Fitting a minibinder to shikimate kinase

The difficulty of this site is that greasy and charged groups lie side by side. Leucines, methionines and a proline offer nonpolar surface, but arginines and acidic residues run between them, so a binder has to cover the former without stranding the latter away from water or a partner. The target is shikimate kinase from Bacteroidales, and the binder is a helical protein of 72 residues. All structures and binding effects described here are computed, not measured.

Target sequence: MKPIFLIGYMCSGKTTLGRALESRAGVTYIDLDDLIVEEQGMSVSEIFARMGEVEFRRLESEVLARVALLDNVVVGCGGGTACRSANMELMNSRGVTVWLEASRDRLLRRLLEGRAGRPLIASLPDDEVKRVMERDLERRREHYAKAGNRFDSSLLETADEVAATADLFIKKFNIPAKI

Starting binder: MTLSEYKEEIRKLVLANDPEGFRELVKEFLKFVKENADSDDEDAIDLEELWDVSYLAEPFRGVIEEEVKKEQ

Backbone model:
Amino acid sequence: MKPIFLIGYMCSGKTTLGRALESRAGVTYIDLDDLIVEEQGMSVSEIFARMGEVEFRRLESEVLARVALLDNVVVGCGGGTACRSANMELMNSRGVTVWLEASRDRLLRRLLEGRAGRPLIASLPDDEVKRVMERDLERRREHYAKAGNRFDSSLLETADEVAATADLFIKKFNIPAKI
Amino acid sequence: MTLSEYKEEIRKLVLANDPEGFRELVKEFLKFVKENADSDDEDAIDLEELWDVSYLAEPFRGVIEEEVKKEQ
Repeated sequence: MKPIFLIGYMCSGKTTLGRALESRAGVTYIDLDDLIVEEQGMSVSEIFARMGEVEFRRLESEVLARVALLDNVVVGCGGGTACRSANMELMNSRGVTVWLEASRDRLLRRLLEGRAGRPLIASLPDDEVKRVMERDLERRREHYAKAGNRFDSSLLETADEVAATADLFIKKFNIPAKI
Repeated sequence: MTLSEYKEEIRKLVLANDPEGFRELVKEFLKFVKENADSDDEDAIDLEELWDVSYLAEPFRGVIEEEVKKEQ
């Protein structure tokens, strides 16, 4: 099976869905950032501080090109990965791209729940987070829309929702059963 | 300053391990973020970039938390 690339905004459910697919079907979930961290022996924070953002983006594209050669993988990409045209073109040429769309209400709820660990985002009022999110999504939409497929990732809040959503994804994309 | 320029200054302060220099910058940065929440230009706020800035500034998390608390 050619690789499946999960694309979408932060909190669209890439990791939650990707892990559920790995546990329920014959695929391995690869988080692109985790693989970069493992290969560099450094956290994302250390990479940004020591090497800069430009070098992080170069590493991201390099690792993506390698995982694109693998079989039976689901690759979770950072929200900005697909916004670089060369990355999107590579993913579309090598496998199946899926834009995970959660409802705006679900994205906002997930962002607000996660912001306690992000003090810079926690400094913003809820309505400002919403406005920034909506503007970001509008700017990114033209990039995400180049994915070959869309999938509704709104229902990932409970174990039952995660299982049902994963089973719908498995059926839609004909993911093989575990061996 | 733009968001990209703030990110580079934050990076320099992290590498220099200069928490007091960072404290002065973050005061200005918090004001910038609030003033540009609704902007549509190059100063527009990108939440994924703010998330990335939090990663970059993790060694100074305590300084950020102190300055955010003062704003409330």

In the starting model, binder helix 1 lies against target F48, A49 and R50. Helices 2 and 4 flank the target stretch from P119 to L124, while helix 3 runs through the middle, reaching target M10, I121 and V132. Each round mutates the best design so far, the parent, and is compared with it.

The first round makes D38E in binder helix 2, and predicted affinity is essentially unchanged. The aspartate forms a salt bridge with target R131. Glutamate keeps that bridge, but its longer side chain also brings negative charge near target E128, so there is no evident gain. The starting design remains the parent.

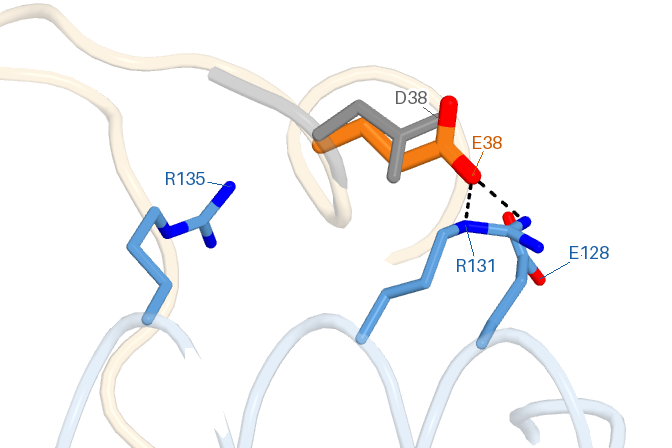
D38E beside target E128, R131 and R135, with the old side chain gray, the new one orange and target residues blue. Only one of the repeated predictions is pictured each time, with dashes for its possible hydrogen bonds; a bond that most other predictions lack is treated as absent in the text.

Next comes E49R+L50N+E65D, which is expected to reduce affinity sharply. In the parent, binder E49 in helix 3 has no stable partner, neighboring L50 rests against target I121, and E65 in helix 4 meets target P119. The variant cannot be placed reliably, so its contacts are unknown. Putting an amide against isoleucine is a plausible cost, but the charge reversal and the shortened acid may also contribute. The set is dropped.

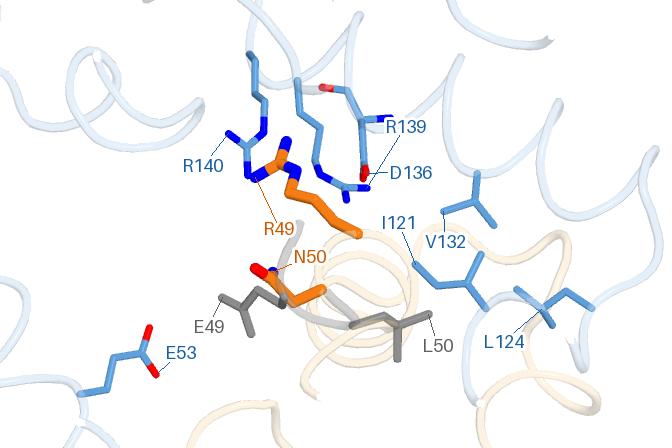
E49R and L50N laid onto the parent's pose, near target E53, I121, L124, V132 and R140.

L30Y+D38E+I64V is also expected to reduce affinity, and is discarded. Binder L30 in helix 2 only grazes target L120 and S123, whereas I64 in helix 4 sits against target P119 and L120. Again the model gives no trustworthy arrangement. Since D38E alone was neutral, suspicion falls on the bulkier tyrosine or the smaller valine, without separating them.

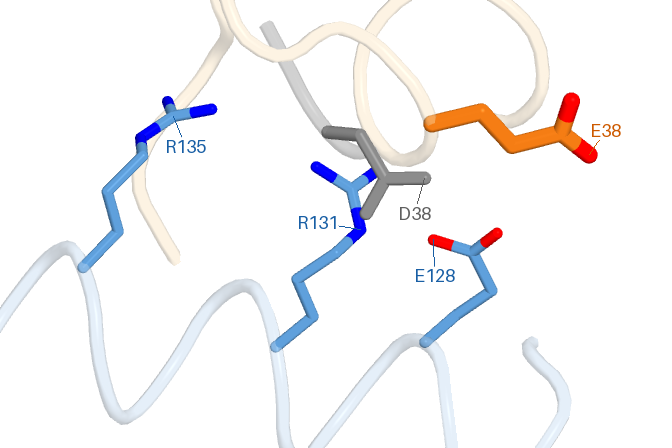
D38E with target E128, R131 and R135.

With Y55K, in binder helix 3, affinity is expected to be greatly enhanced. The tyrosine lay against target V44 and S45, with a backbone hydrogen bond to S45. Lysine instead forms a salt bridge with target D33, its flexible chain carrying a positive charge to an acid the ring did not engage. That pairing probably drives the gain, although other contacts shift. Binder V14 now meets target A49, binder E48 loses target G79 and its bridge to R140, and binder W51 leaves target I121. This becomes the parent.

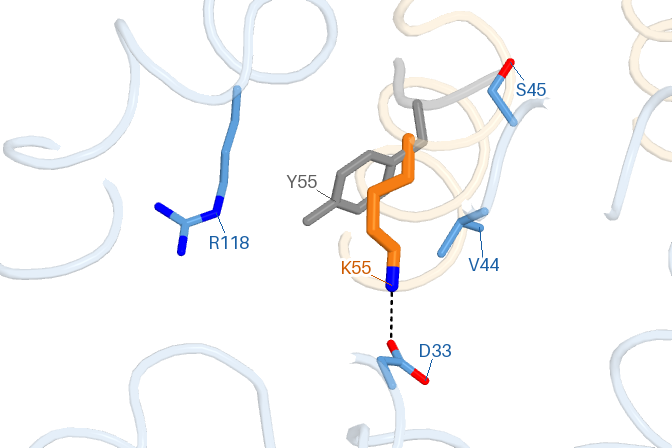
Y55K among target D33, V44, S45 and R118.

K34R, in binder helix 2, leaves the expected affinity where it was. The lysine skims target S123, L124 and E128, and arginine stays just as peripheral, forming no salt bridge with E128. Exchanging one mostly exposed cation for another appears to offer little, and lysine stays.

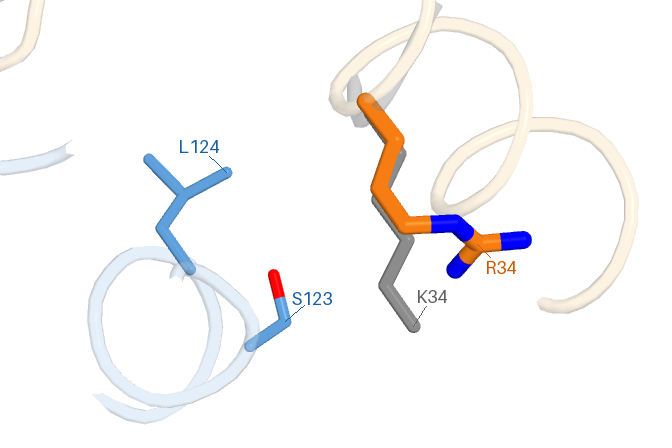
K34R next to target S123 and L124.

D38E on the new parent again makes no appreciable difference to predicted affinity. Here both acids bridge to target R131 while sitting near target E128. Glutamate leans more closely on E128, and binder V33 loses contact with target L124. The balance of attraction and repulsion looks much the same, and the mutation is not kept.

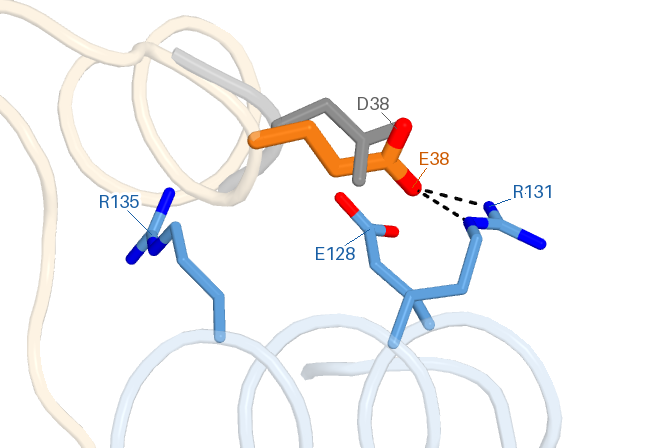
D38E in the Y55K background, with target E128, R131 and R135.

S54Q, in binder helix 3, is expected to enhance affinity. Serine scarcely reaches target P119 and L120. Glutamine is long enough to lie against both and hydrogen bond to the L120 backbone, which suggests that it fills underused space while satisfying a polar group. Around it, binder E65 takes over from R61 against target P119, and binder L56 gains target A49. The mutation joins Y55K in the parent.

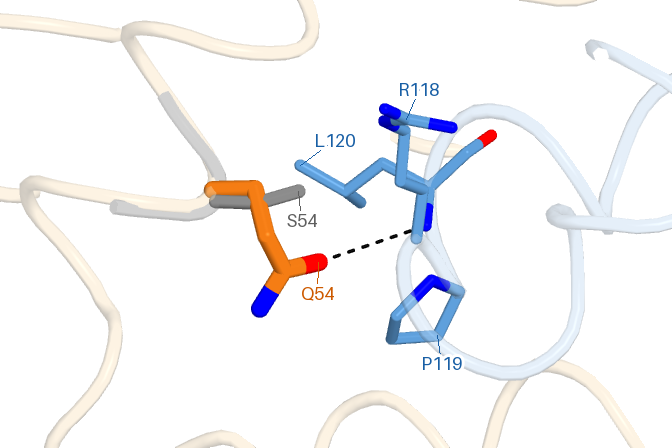
S54Q alongside target R118, P119 and L120.

The combination V33I+D38E+W51Q is expected to enhance affinity further. In binder helix 2, isoleucine keeps the valine's contact with target L124, while E38 loses the bridge to target R131 and remains near E128. In helix 3, glutamine touches target M10 and R118, as tryptophan did. Binder R61 regains target P119, but Q54 loses its hydrogen bond. These contacts do not explain the gain. A smaller polar group may suit the neighborhood of R118, or isoleucine may fit more snugly, but neither is tested alone. All three mutations are carried forward.

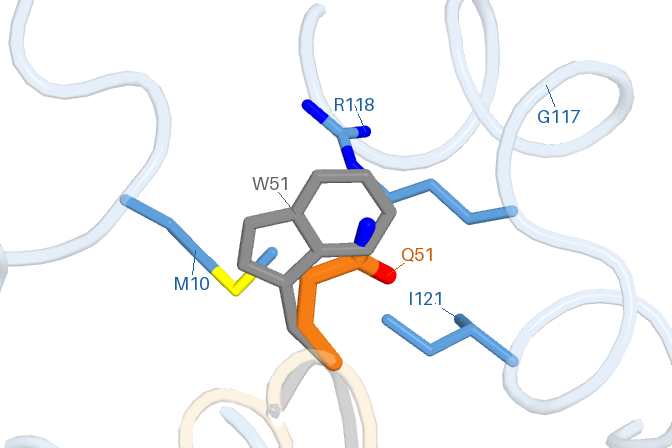
W51Q with target M10, G117, R118 and I121.

For K34M, the prediction is about the same affinity. Where the binder's lysine only brushed target S123 and L124, methionine settles against L124 and P125. The nonpolar match is reasonable, but it may be too exposed at this edge to matter. The parent is retained.

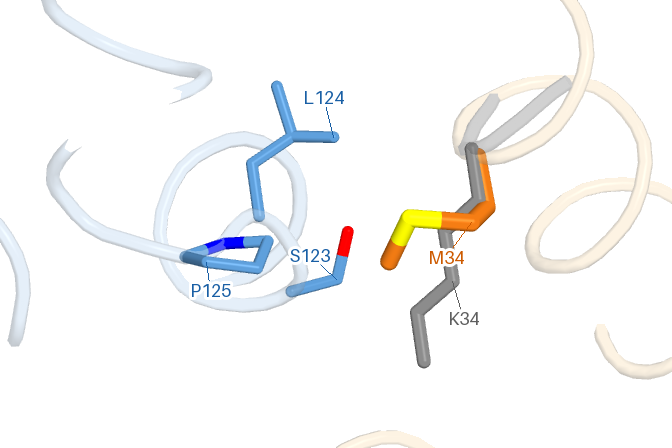
K34M near target S123, L124 and P125.

L15F, in binder helix 1, is likewise expected to leave affinity unchanged. Leucine and phenylalanine both cover target A49 and R50, so the ring finds no new partner. Meanwhile binder L56 loses target A49, binder R61 loses target P119, and a repulsive approach between binder D52 and target E53 disappears. Leucine stays.

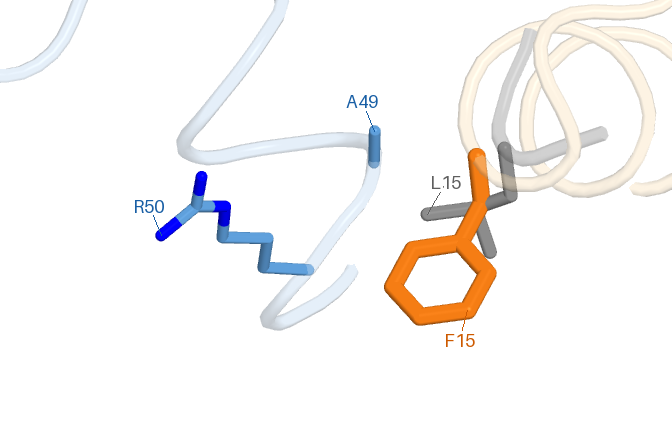
L15F against target A49 and R50.

A reduction in affinity is expected from L47F, at the start of binder helix 3. Leucine nestles among target I121, V132 and M133, with its backbone hydrogen bonded to target D136. Phenylalanine keeps that bond and reaches target L124 and V129, but gives up M133. Binder L50 also loses target I121, and the preceding binder loop loses contacts with target D136 and R139. The rigid ring seems to be accommodated at its neighbors' expense, and it is not adopted.

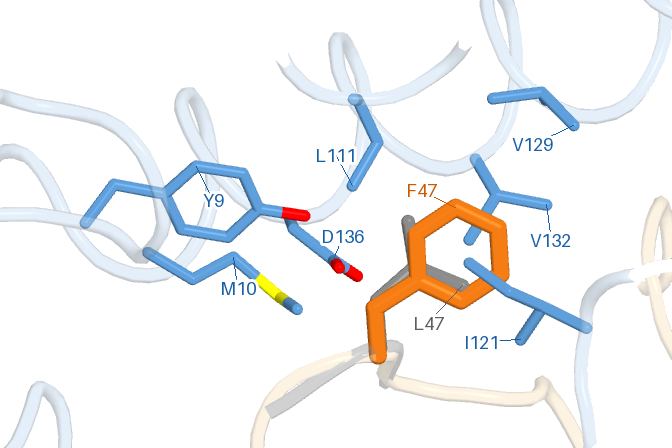
L47F surrounded by target M10, L111, I121, V129, V132 and D136.

L47K is expected to reduce affinity severely, and is rejected. No dependable binding mode emerges, so the explanation rests on the parent. Lysine would bring a charge into the nonpolar pocket formed by target I121, V132 and M133, and nearby D136 apparently cannot compensate. Together with the phenylalanine result, this suggests that the pocket selects for both shape and hydrophobicity.

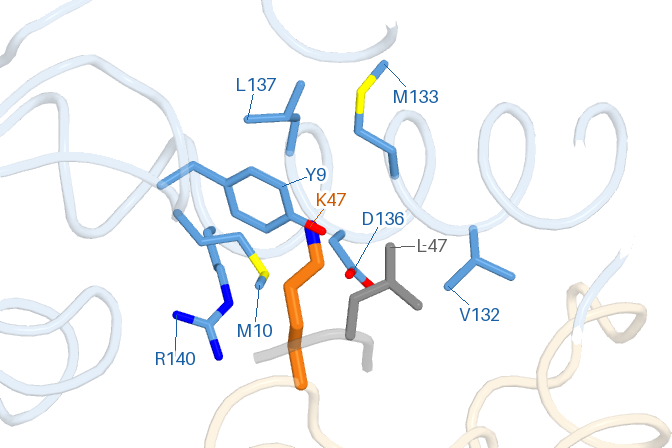
L47K laid onto the parent's pose, among target Y9, M10, V132, M133, D136 and R140.

A37W+L50V+L56W is expected to reduce affinity. At the end of binder helix 2, replacing alanine with tryptophan adds target I121 and V132 to the L124 contact, but loses a backbone hydrogen bond to target R131. In helix 3, V50 touches target L120 as well as I121, and W56 keeps target F48 while trading A49 for E53. Binder Q54 recovers its hydrogen bond, but I33 loses target L124 and K55 loses target V44. The large rings may disturb an already close fit, though no single mutation can be blamed. The parent stands.

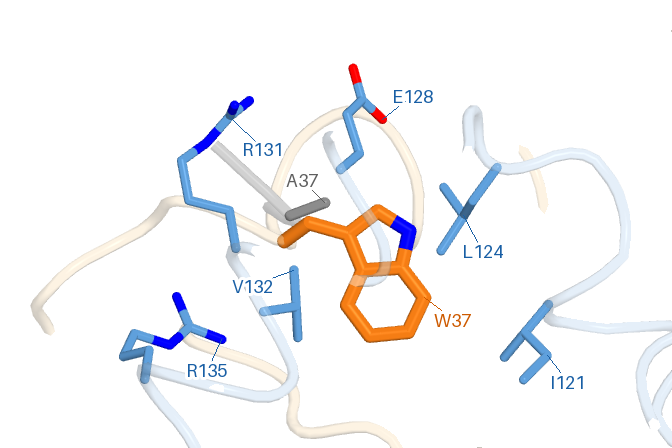
A37W with target I121, L124, E128, R131, V132 and R135.

A44P, in the binder loop before helix 3, is predicted to be neutral for affinity. Alanine hardly reaches target R135 and R139, and proline rests against both. However, backbone hydrogen bonds from binder A37 to R135 and binder D41 to R139 are lost, as is the contact of binder L15 with target R50. The gains and losses may cancel, and alanine stays.

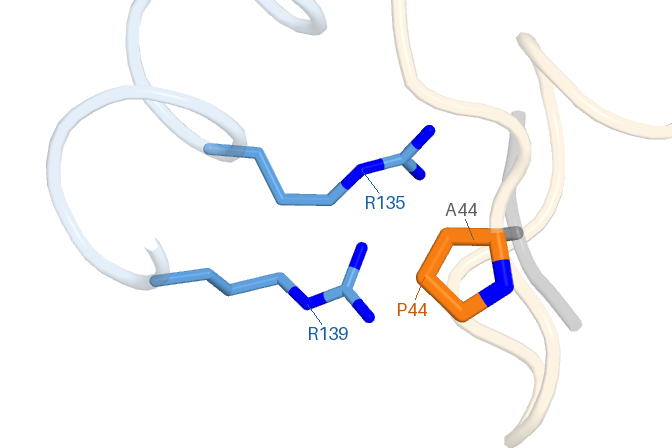
A44P beside target R135 and R139.

K34N produces no real change in expected affinity and is not kept. Like the lysine, asparagine merely skirts target S123 and L124, and it also comes faintly within reach of E128. With arginine, methionine and asparagine all neutral, binder position 34 appears to contribute little.

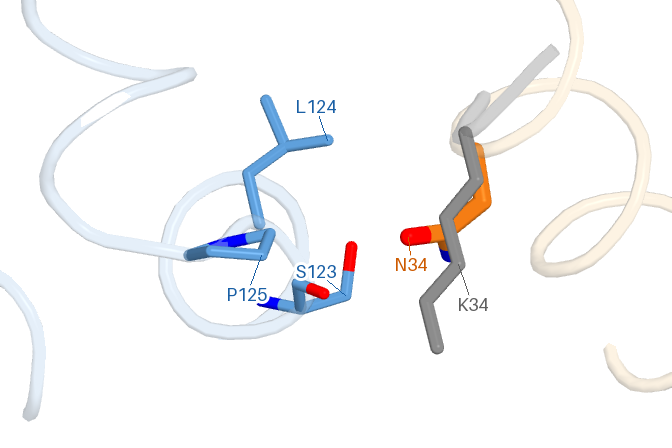
K34N next to target S123, L124 and P125.

The best design overall is therefore V33I+D38E+W51Q+S54Q+Y55K. Its interface is modelled with confidence, and its affinity is expected to be greatly enhanced over the start.

Final binder: MTLSEYKEEIRKLVLANDPEGFRELVKEFLKFIKENAESDDEDAIDLEELQDVQKLAEPFRGVIEEEVKKEQ

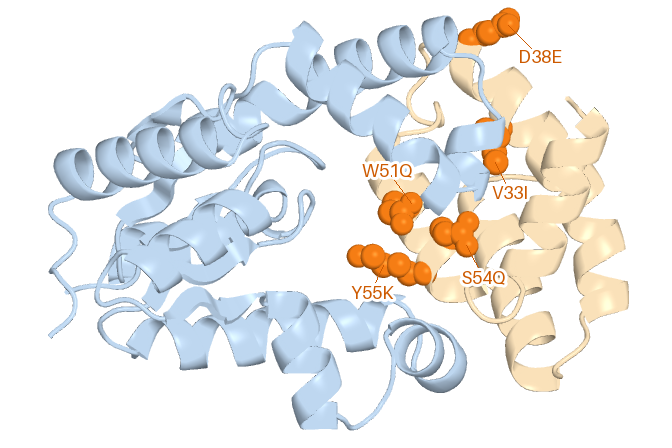
The final complex, with the target pale blue, the binder pale orange and side chains that differ from the start as orange spheres.

The predictions favor a binder anchored through helix 3, with leucine at position 47 in the pocket of target I121, V132 and M133, lysine at 55 to pair with target D33, and glutamine at 54 to reach target P119. Glutamine at 51 and isoleucine at 33 are favored only as part of a group. Around this center, the best model keeps nonpolar binder F29, L50, V53 and I64 against target P119 to I121, and binder L15 and L56 against target A49. Its loop before helix 3 offers backbone hydrogen bonds to target R135 and R139, while binder K7 and D46 pair with target E53 and R140.

Binder positions 15, 34, 38 and 44 tolerate the substitutions tried, with no predicted benefit from any of them alone. The predictions argue most clearly against a positive charge or an aromatic ring at 47. More tentatively, because the mutations came in groups, they discourage a polar residue at 50, a smaller one at 64, and bulky rings at 30, 37 or 56.